Nanobody variants against a Bacilli FeS cluster biogenesis protein

The target is an FeS cluster biogenesis domain-containing protein from Bacilli: MELNIEPAAIEKITPYVQPDDRLYLDFEDGVGPFPATEITCRLDIHFRLIIVPQSYPEEGLAIYDTPLTTPLGTIWLKQGAQVYLEEQTRMQVEPTYQRLQLVGNSGILANDVQLLRIEKQTAGR

The starting nanobody, numbered sequentially along its chain: EVQLLESGGGEVQPGGSLRLSCAASGFTISDYFMHWYRQAPGKQREWVSLIQRNGSTLYAESVKGRFTISRDNAKNTLYLQMSSLRAEDTAVYYCARHNDDRGNSAVWGQGTLVTVKP

Predicted complex (target, then binder):
């Protein structure tokens, strides 16, 4: 599959990204090493773009097994998350609330993609 | 050894123009997304522009219409043509190659200073 990131989304994301950072497109299904989102009142599909420094431990991250080549570098997609996406998926900024969205030919695939930078590993979180 | 070397910075009056160069060695720039970034004193680094592998270009809103990214594949060199310069464009400008899925690390130049005199 391809992930196309629009200019407005690049502008929103780049303040948080160093060129050596590792990027993960996470689907919050309760599996994996990253801490759960503390706010879970949404009914839509829960995707997160997680940014970690190059030095972040790789333990538990093999489940992000699908590389997506993007202008921001490689984004590693969580195994099994492709079923919620399309072969041609765009990341855009929604104009009313300035939310990051994933969009395909069928319409909006994820309405509010959280942007999360994690600087260091925490136990169980 | 993979390297990026920026040049072409200097002092310029408001409304003036400069062309920045970024010479690449150890890799072929047309195989990657290539970027310009800038960092003003005391501020976060700001994305400026990129050129995609197919040659298409994208710009931050703050520079659209004033800056032009380009490359010369025969010289393996990235360019940023800056015009209508303003005081807020004063920054150290960096070219960058992001990491890829083949295990190649990101590459970052040392930067070149652009000063727009008030």
């Amino acid at each position: 599959m391809e992930l196309n990131i629009e200019p407005a989304a690049i502008e929103k994301i780049t303040p948080y990204v160093q060129p050596d950072d590792r990027l993960y497109l996470d689907f919050e299904d309760g599996v994996g090493p990253f801490p759960a989102t503390e706010i879970t009142c949404r009914l839509d599909i829960h995707f997160r773009l997680i940014i970690v420094p190059q030095s972040y431990p790789e333990e538990g991250l093999a489940i992000y097994d699908t590389p997506l080549t993007t202008p921001l570098g490689t984004i590693w997609l969580k195994q099994g998350a492709q079923v919620y996406l399309e072969e041609q998926t765009r990341m855009q900024v929604e104009p009313t609330y300035q939310r990051l969205q994933l969009v395909g030919n069928s319409g909006i695939l994820a309405n509010d993609v959280q942007l999360l930078r994690i600087e260091k590993q925490t136990a169980g979180r | 050894e993979v390297q990026l070397l920026e040049s072409g910075g200097g002092e310029v009056q408001p409304g003036g123009s400069l062309r920045l160069s970024c010479a690449a060695s150890g890799f072929t720039i047309s195989d990657y997304f290539m970027h310009w970034y800038r960092q003003a004193p005391g501020k976060q680094r700001e994305w400026v522009s990129l050129i995609q592998r197919n040659g298409s270009t994208l710009y931050a809103e703050s520079v659209k219409g004033r800056f032009t990214i380009s490359r010369d594949n025969a010289k393996n060199t990235l360019y940023l043509q800056m015009s209508s310069l303003r005081a807020e464009d004063t920054a150290v400008y960096y070219c960058a190659r992001h990491n890829d899925d083949r295990g190649n690390s990101a590459v970052w130049g040392q930067g070149t200073l652009v000063t727009v005199k008030p």

All structures and outcomes here are computed predictions, and none has been checked by experiment.

The first design makes the edit D100K in the binder's CDR3, where the aspartate only grazes target T74. It greatly underperforms the starting sequence in silico, so the start remains the incumbent, the best design so far. The model finds no reliable way to dock the variant. So slight a contact explains little, though reversing the charge may disturb the loop.

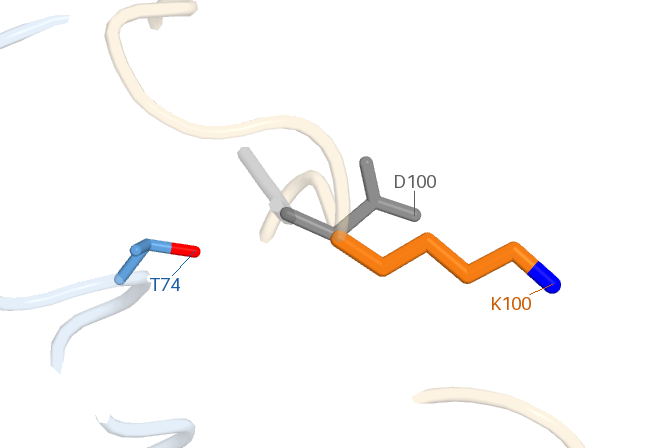
D100K laid onto the incumbent's pose near target T74, with the old side chain gray, the new one orange and target residues blue. Dashes in these pictures mark polar contacts in a single prediction; the discussion ignores those that don't recur across predictions.

L58K changes a CDR2 leucine that rests against target P7. The predicted loss is large, and the binder's placement becomes uncertain. A charged lysine is probably a poor partner for the nonpolar ring of this helix proline.

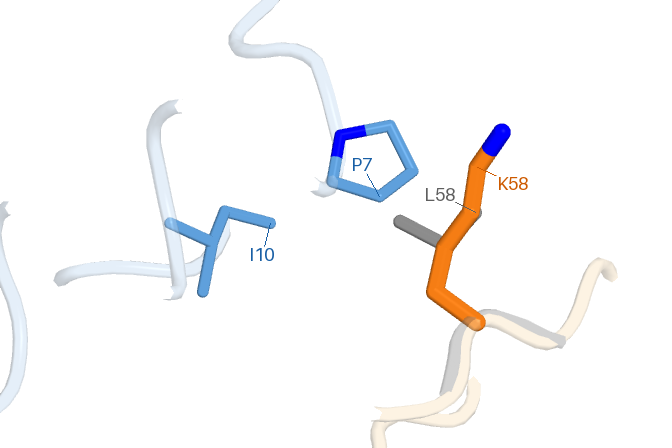
L58K laid onto the incumbent's pose, with target P7 and I10.

In CDR3, A106N replaces an alanine lying against target loop residues P19 and D20. By the model, this design is far less likely to bind. No convincing complex emerges, perhaps because a space that suits a methyl group cannot take a larger, polar amide.

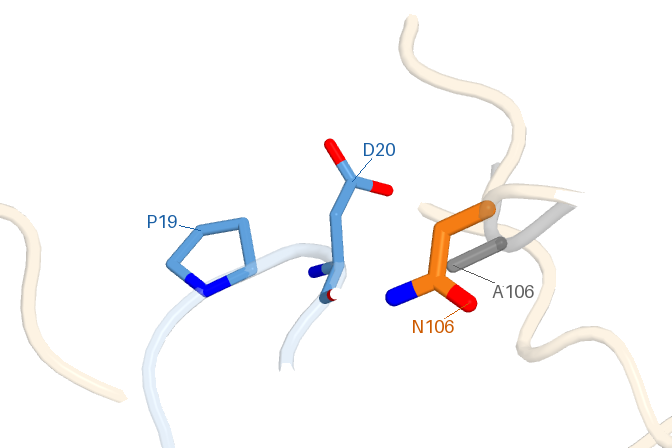
A106N beside target P19 and D20.

H98L alters a CDR3 histidine that contacts target P19, L72 and G73 and hydrogen bonds to the L72 backbone. Predicted affinity increases, and H98L is carried forward in the new incumbent. Leucine touches the same residues without the hydrogen bond, while binder R45 and D100 gain bonds from their backbones to target Q18 and T74, respectively. This spot between two target loops seems to value nonpolar fit above the histidine's bond.

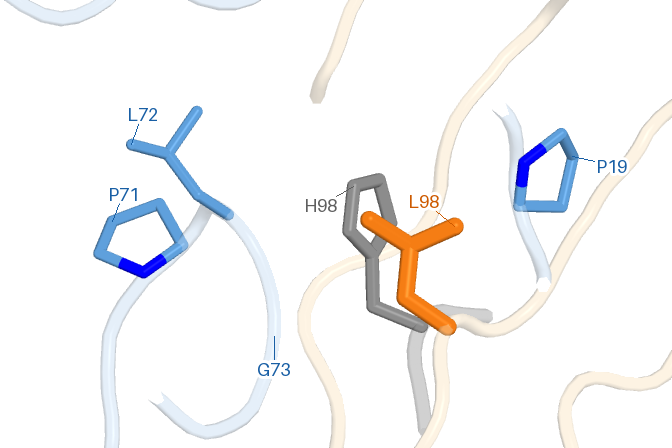
H98L among target P19, P71, L72 and G73.

Next is L50F, at a CDR2 leucine in faint contact with target I10 and P71. The edit is expected to hurt badly, and the model cannot settle on a binding mode. A rigid phenyl ring may crowd the target or neighboring binder side chains.

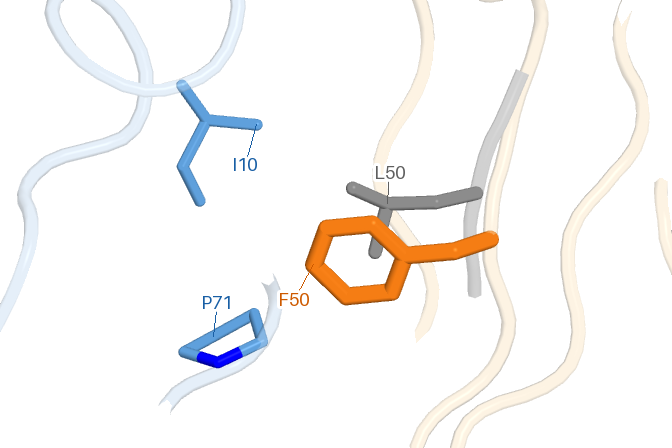
L50F with target I10 and P71.

R53G removes a CDR2 arginine side chain that just brushes target T69. The design falls far below the incumbent in silico and has no dependable docked structure. The arginine's contacts do not account for this, although glycine could make the loop too flexible.

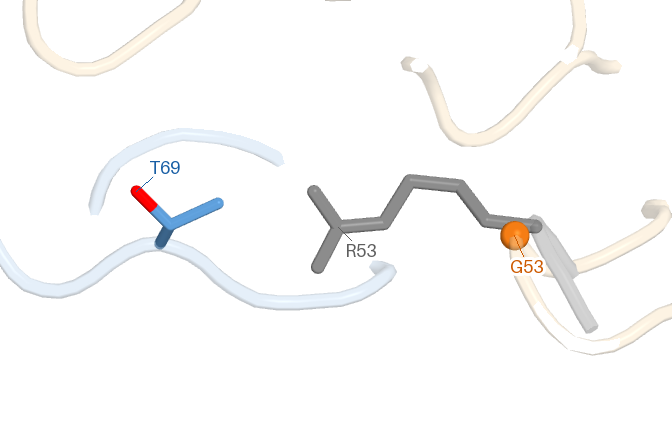
R53G near target T69.

N99D edits a CDR3 asparagine that hydrogen bonds to the backbone of target D21 and T74. Predicted affinity drops sharply, leaving no trustworthy pose. Aspartate has nearly the same shape, so the likely causes are the loss of a hydrogen bond donor and a negative charge placed near target D20 and D21.

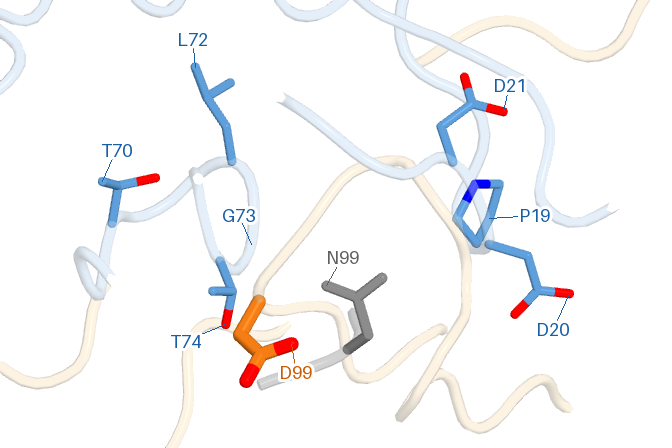
N99D laid onto the incumbent's pose, with target residues including D20, D21 and T74.

R53S puts serine in place of the CDR2 arginine that skims target T69. The result is a large predicted loss, with the binder's position unresolved. Since serine fares poorly too, glycine's flexibility cannot be the whole explanation. Arginine may supply useful charge or support the loop, but the contacts leave this open.

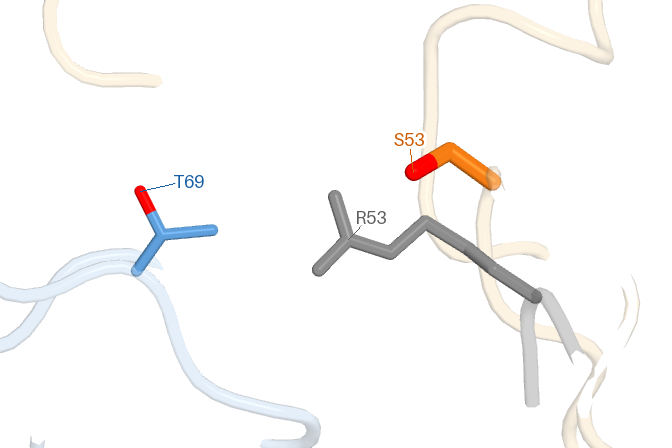
R53S near target T69.

L58G strips the side chain from the CDR2 leucine, which in the incumbent lies against both P7 and I10 of the target. This design underperforms by a wide margin in silico. Glycine makes no lasting target contact, binder N99 loses its bond to the target D21 backbone, and binder A106 comes off target D20. The leucine's grip on the helix may therefore help seat CDR3 as well.

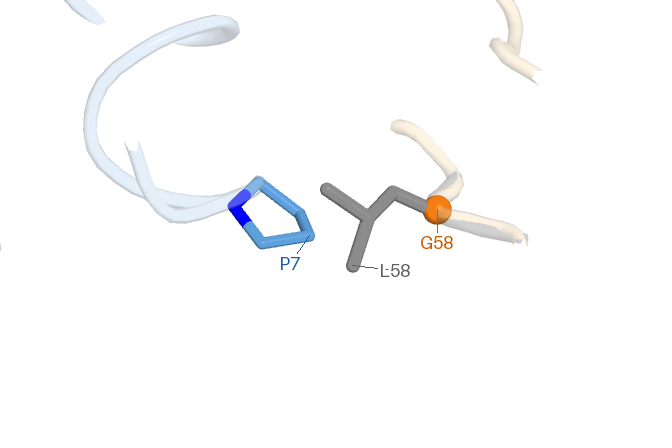
L58G near target P7, with the old binder laid onto the new pose.

L58Y trades that same leucine, on target P7 and I10, for tyrosine. The model rates binding as much less likely and offers no credible arrangement of the pair. The ring is plausibly too bulky, or its hydroxyl too polar, for this patch.

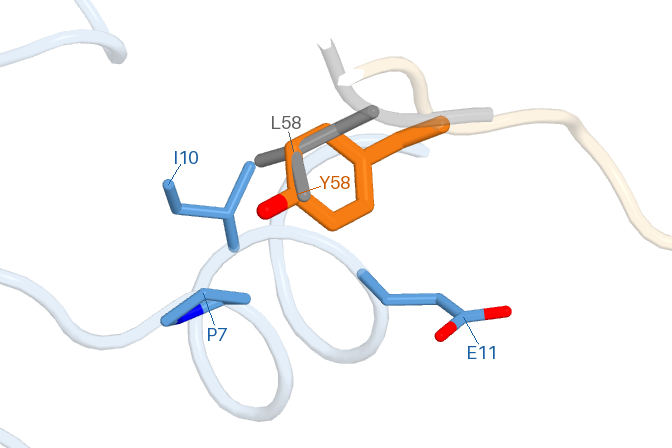
L58Y beside target P7, I10 and E11.

With L58M, methionine takes over the leucine's place against target P7 and I10. Predicted affinity is about unchanged, and the incumbent keeps leucine. Methionine holds on to P7, while the binder's framework contacts shuffle: Y37 moves from target P19 to T14, R45 trades a bond with target Q18 for one with V17, W47 reaches target P7, and K64 loses its salt bridge to target E11. Taken together, the variants suggest that position 58 needs a medium-sized, nonaromatic hydrophobic side chain.

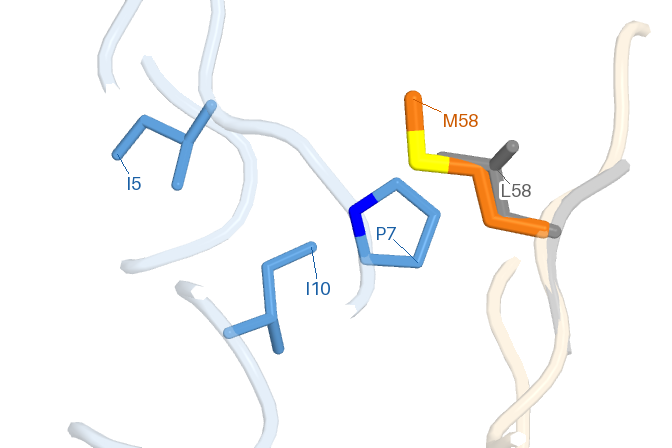
L58M with target I5, P7 and I10, the old binder laid onto the new pose.

N99R returns to the CDR3 asparagine bonded to the backbone of target D21 and T74. It brings a large predicted gain, and the incumbent becomes H98L+N99R. The arginine lies along target D20 and R22 and hydrogen bonds to the D20 backbone, while its own backbone bonds with target T74. Binder A106 also gains a bond from its backbone to target D20, though binder D101 loses one to target T69. A long, positive hydrogen bond donor probably suits this acidic loop, which fits the poor showing of aspartate.

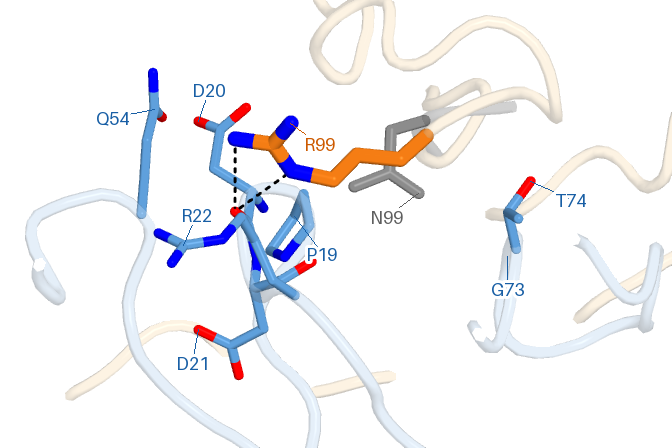
N99R with target residues including D20, D21, R22 and T74.

R99Q swaps that arginine, with its contacts to target D20, R22 and T74, for glutamine. Predicted affinity decreases steeply. Only the backbone pairing with T74 survives at this position, suggesting that a neutral amide lacks the reach or charge to engage D20 and R22.

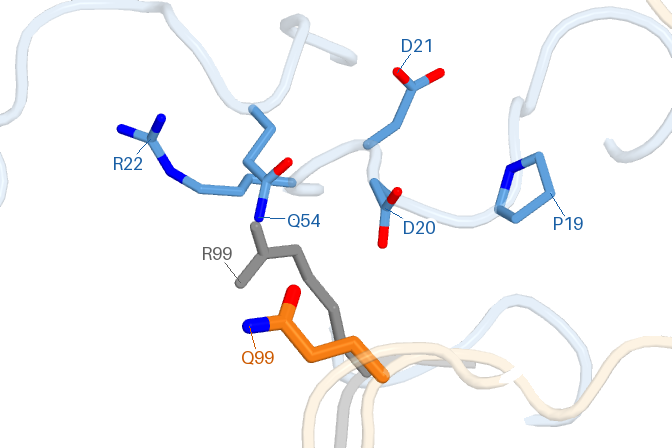
R99Q with target P19, D20, D21, R22 and Q54.

R99S substitutes serine for the same arginine against target D20, R22 and T74. This edit is expected to hurt considerably. Serine keeps a bond from its backbone to T74, and binder D101 regains its bond to target T69, but binder A106 loses its bond to target D20. The T74 contact persists across these substitutions, so arginine's advantage most likely comes from its side chain's hold on the D20 loop.

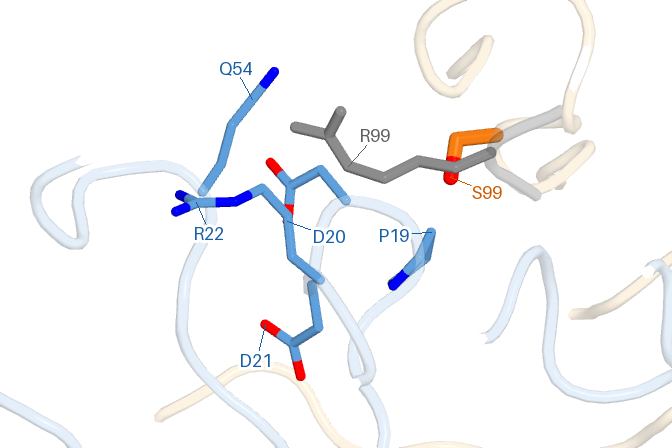
R99S with target P19, D20, D21, R22 and Q54.

In CDR1, F33L changes a phenylalanine that covers target T70 and P71. The design is far less likely to bind, by the model. Leucine reaches only P71. Binder Y37 and W47 pick up contacts on the target helix, but hydrogen bonds to target V17 and Q18 disappear, and binder L58 leaves target I10. The broad aromatic ring may help set the angle of the whole binder.

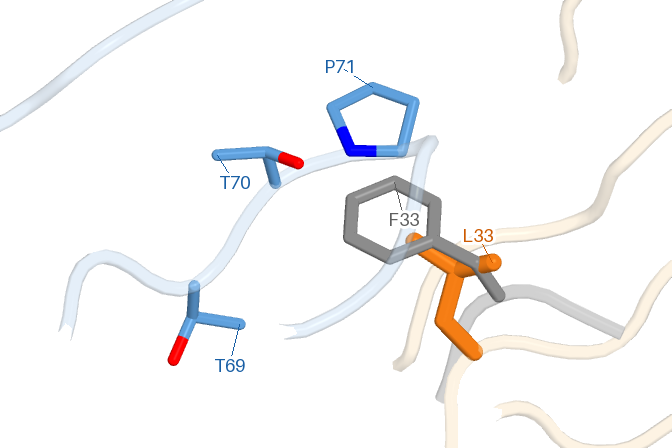
F33L beside target T69, T70 and P71.

Q52H replaces a CDR2 glutamine that scarcely meets target I10 and P71. A large predicted loss follows, and the incumbent stands. Histidine only skirts P71, and binder E61 ends up near the similarly charged target E11. That repulsion could contribute, but the local contacts do not explain the size of the effect.

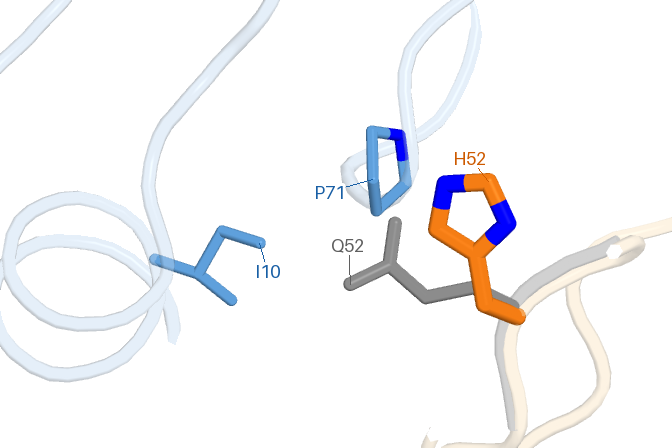
Q52H with target I10 and P71.

The best design overall is H98L+N99R, which far outperforms the start in silico and has a confidently predicted interface: EVQLLESGGGEVQPGGSLRLSCAASGFTISDYFMHWYRQAPGKQREWVSLIQRNGSTLYAESVKGRFTISRDNAKNTLYLQMSSLRAEDTAVYYCARLRDDRGNSAVWGQGTLVTVKP

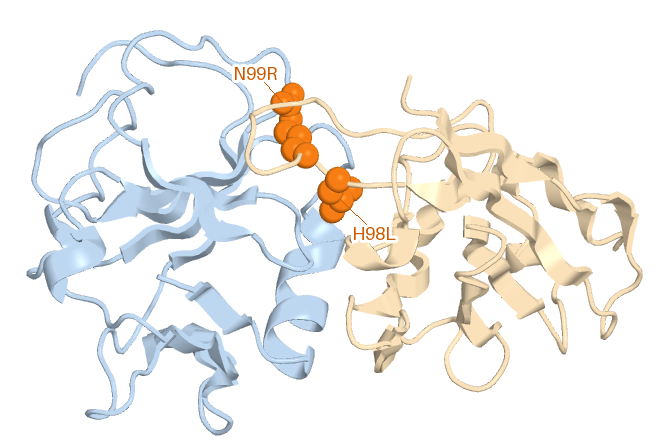
The whole final complex, with the target pale blue, the binder pale orange and the H98L and N99R side chains as orange spheres.

The predictions favor a binder whose CDR3 spans the target's P19 to R22 and L72 to T74 segments. They prefer nonpolar leucine at binder position 98, long and positive arginine at 99, and small alanine at 106, with binder W108 against target P19 and the backbone of binder residues 99 to 101 bonded to target T74. Around that core, they favor aromatic F33 over target T70 and P71, and leucine or methionine at binder position 58 against the target helix. In the best model, binder H35, Y37 and R45 add hydrogen bonds, binder W47 rests on target T14, and binder K64 pairs with target E11.

On the binder, the predictions argue against an acidic or shorter side chain at 99, lysine, glycine or tyrosine at 58, leucine at 33, and added bulk at 50 or 106. They also favor keeping L50, Q52, R53 and D100: these hardly touch the target with their side chains, yet every substitution tried there brings a large predicted loss.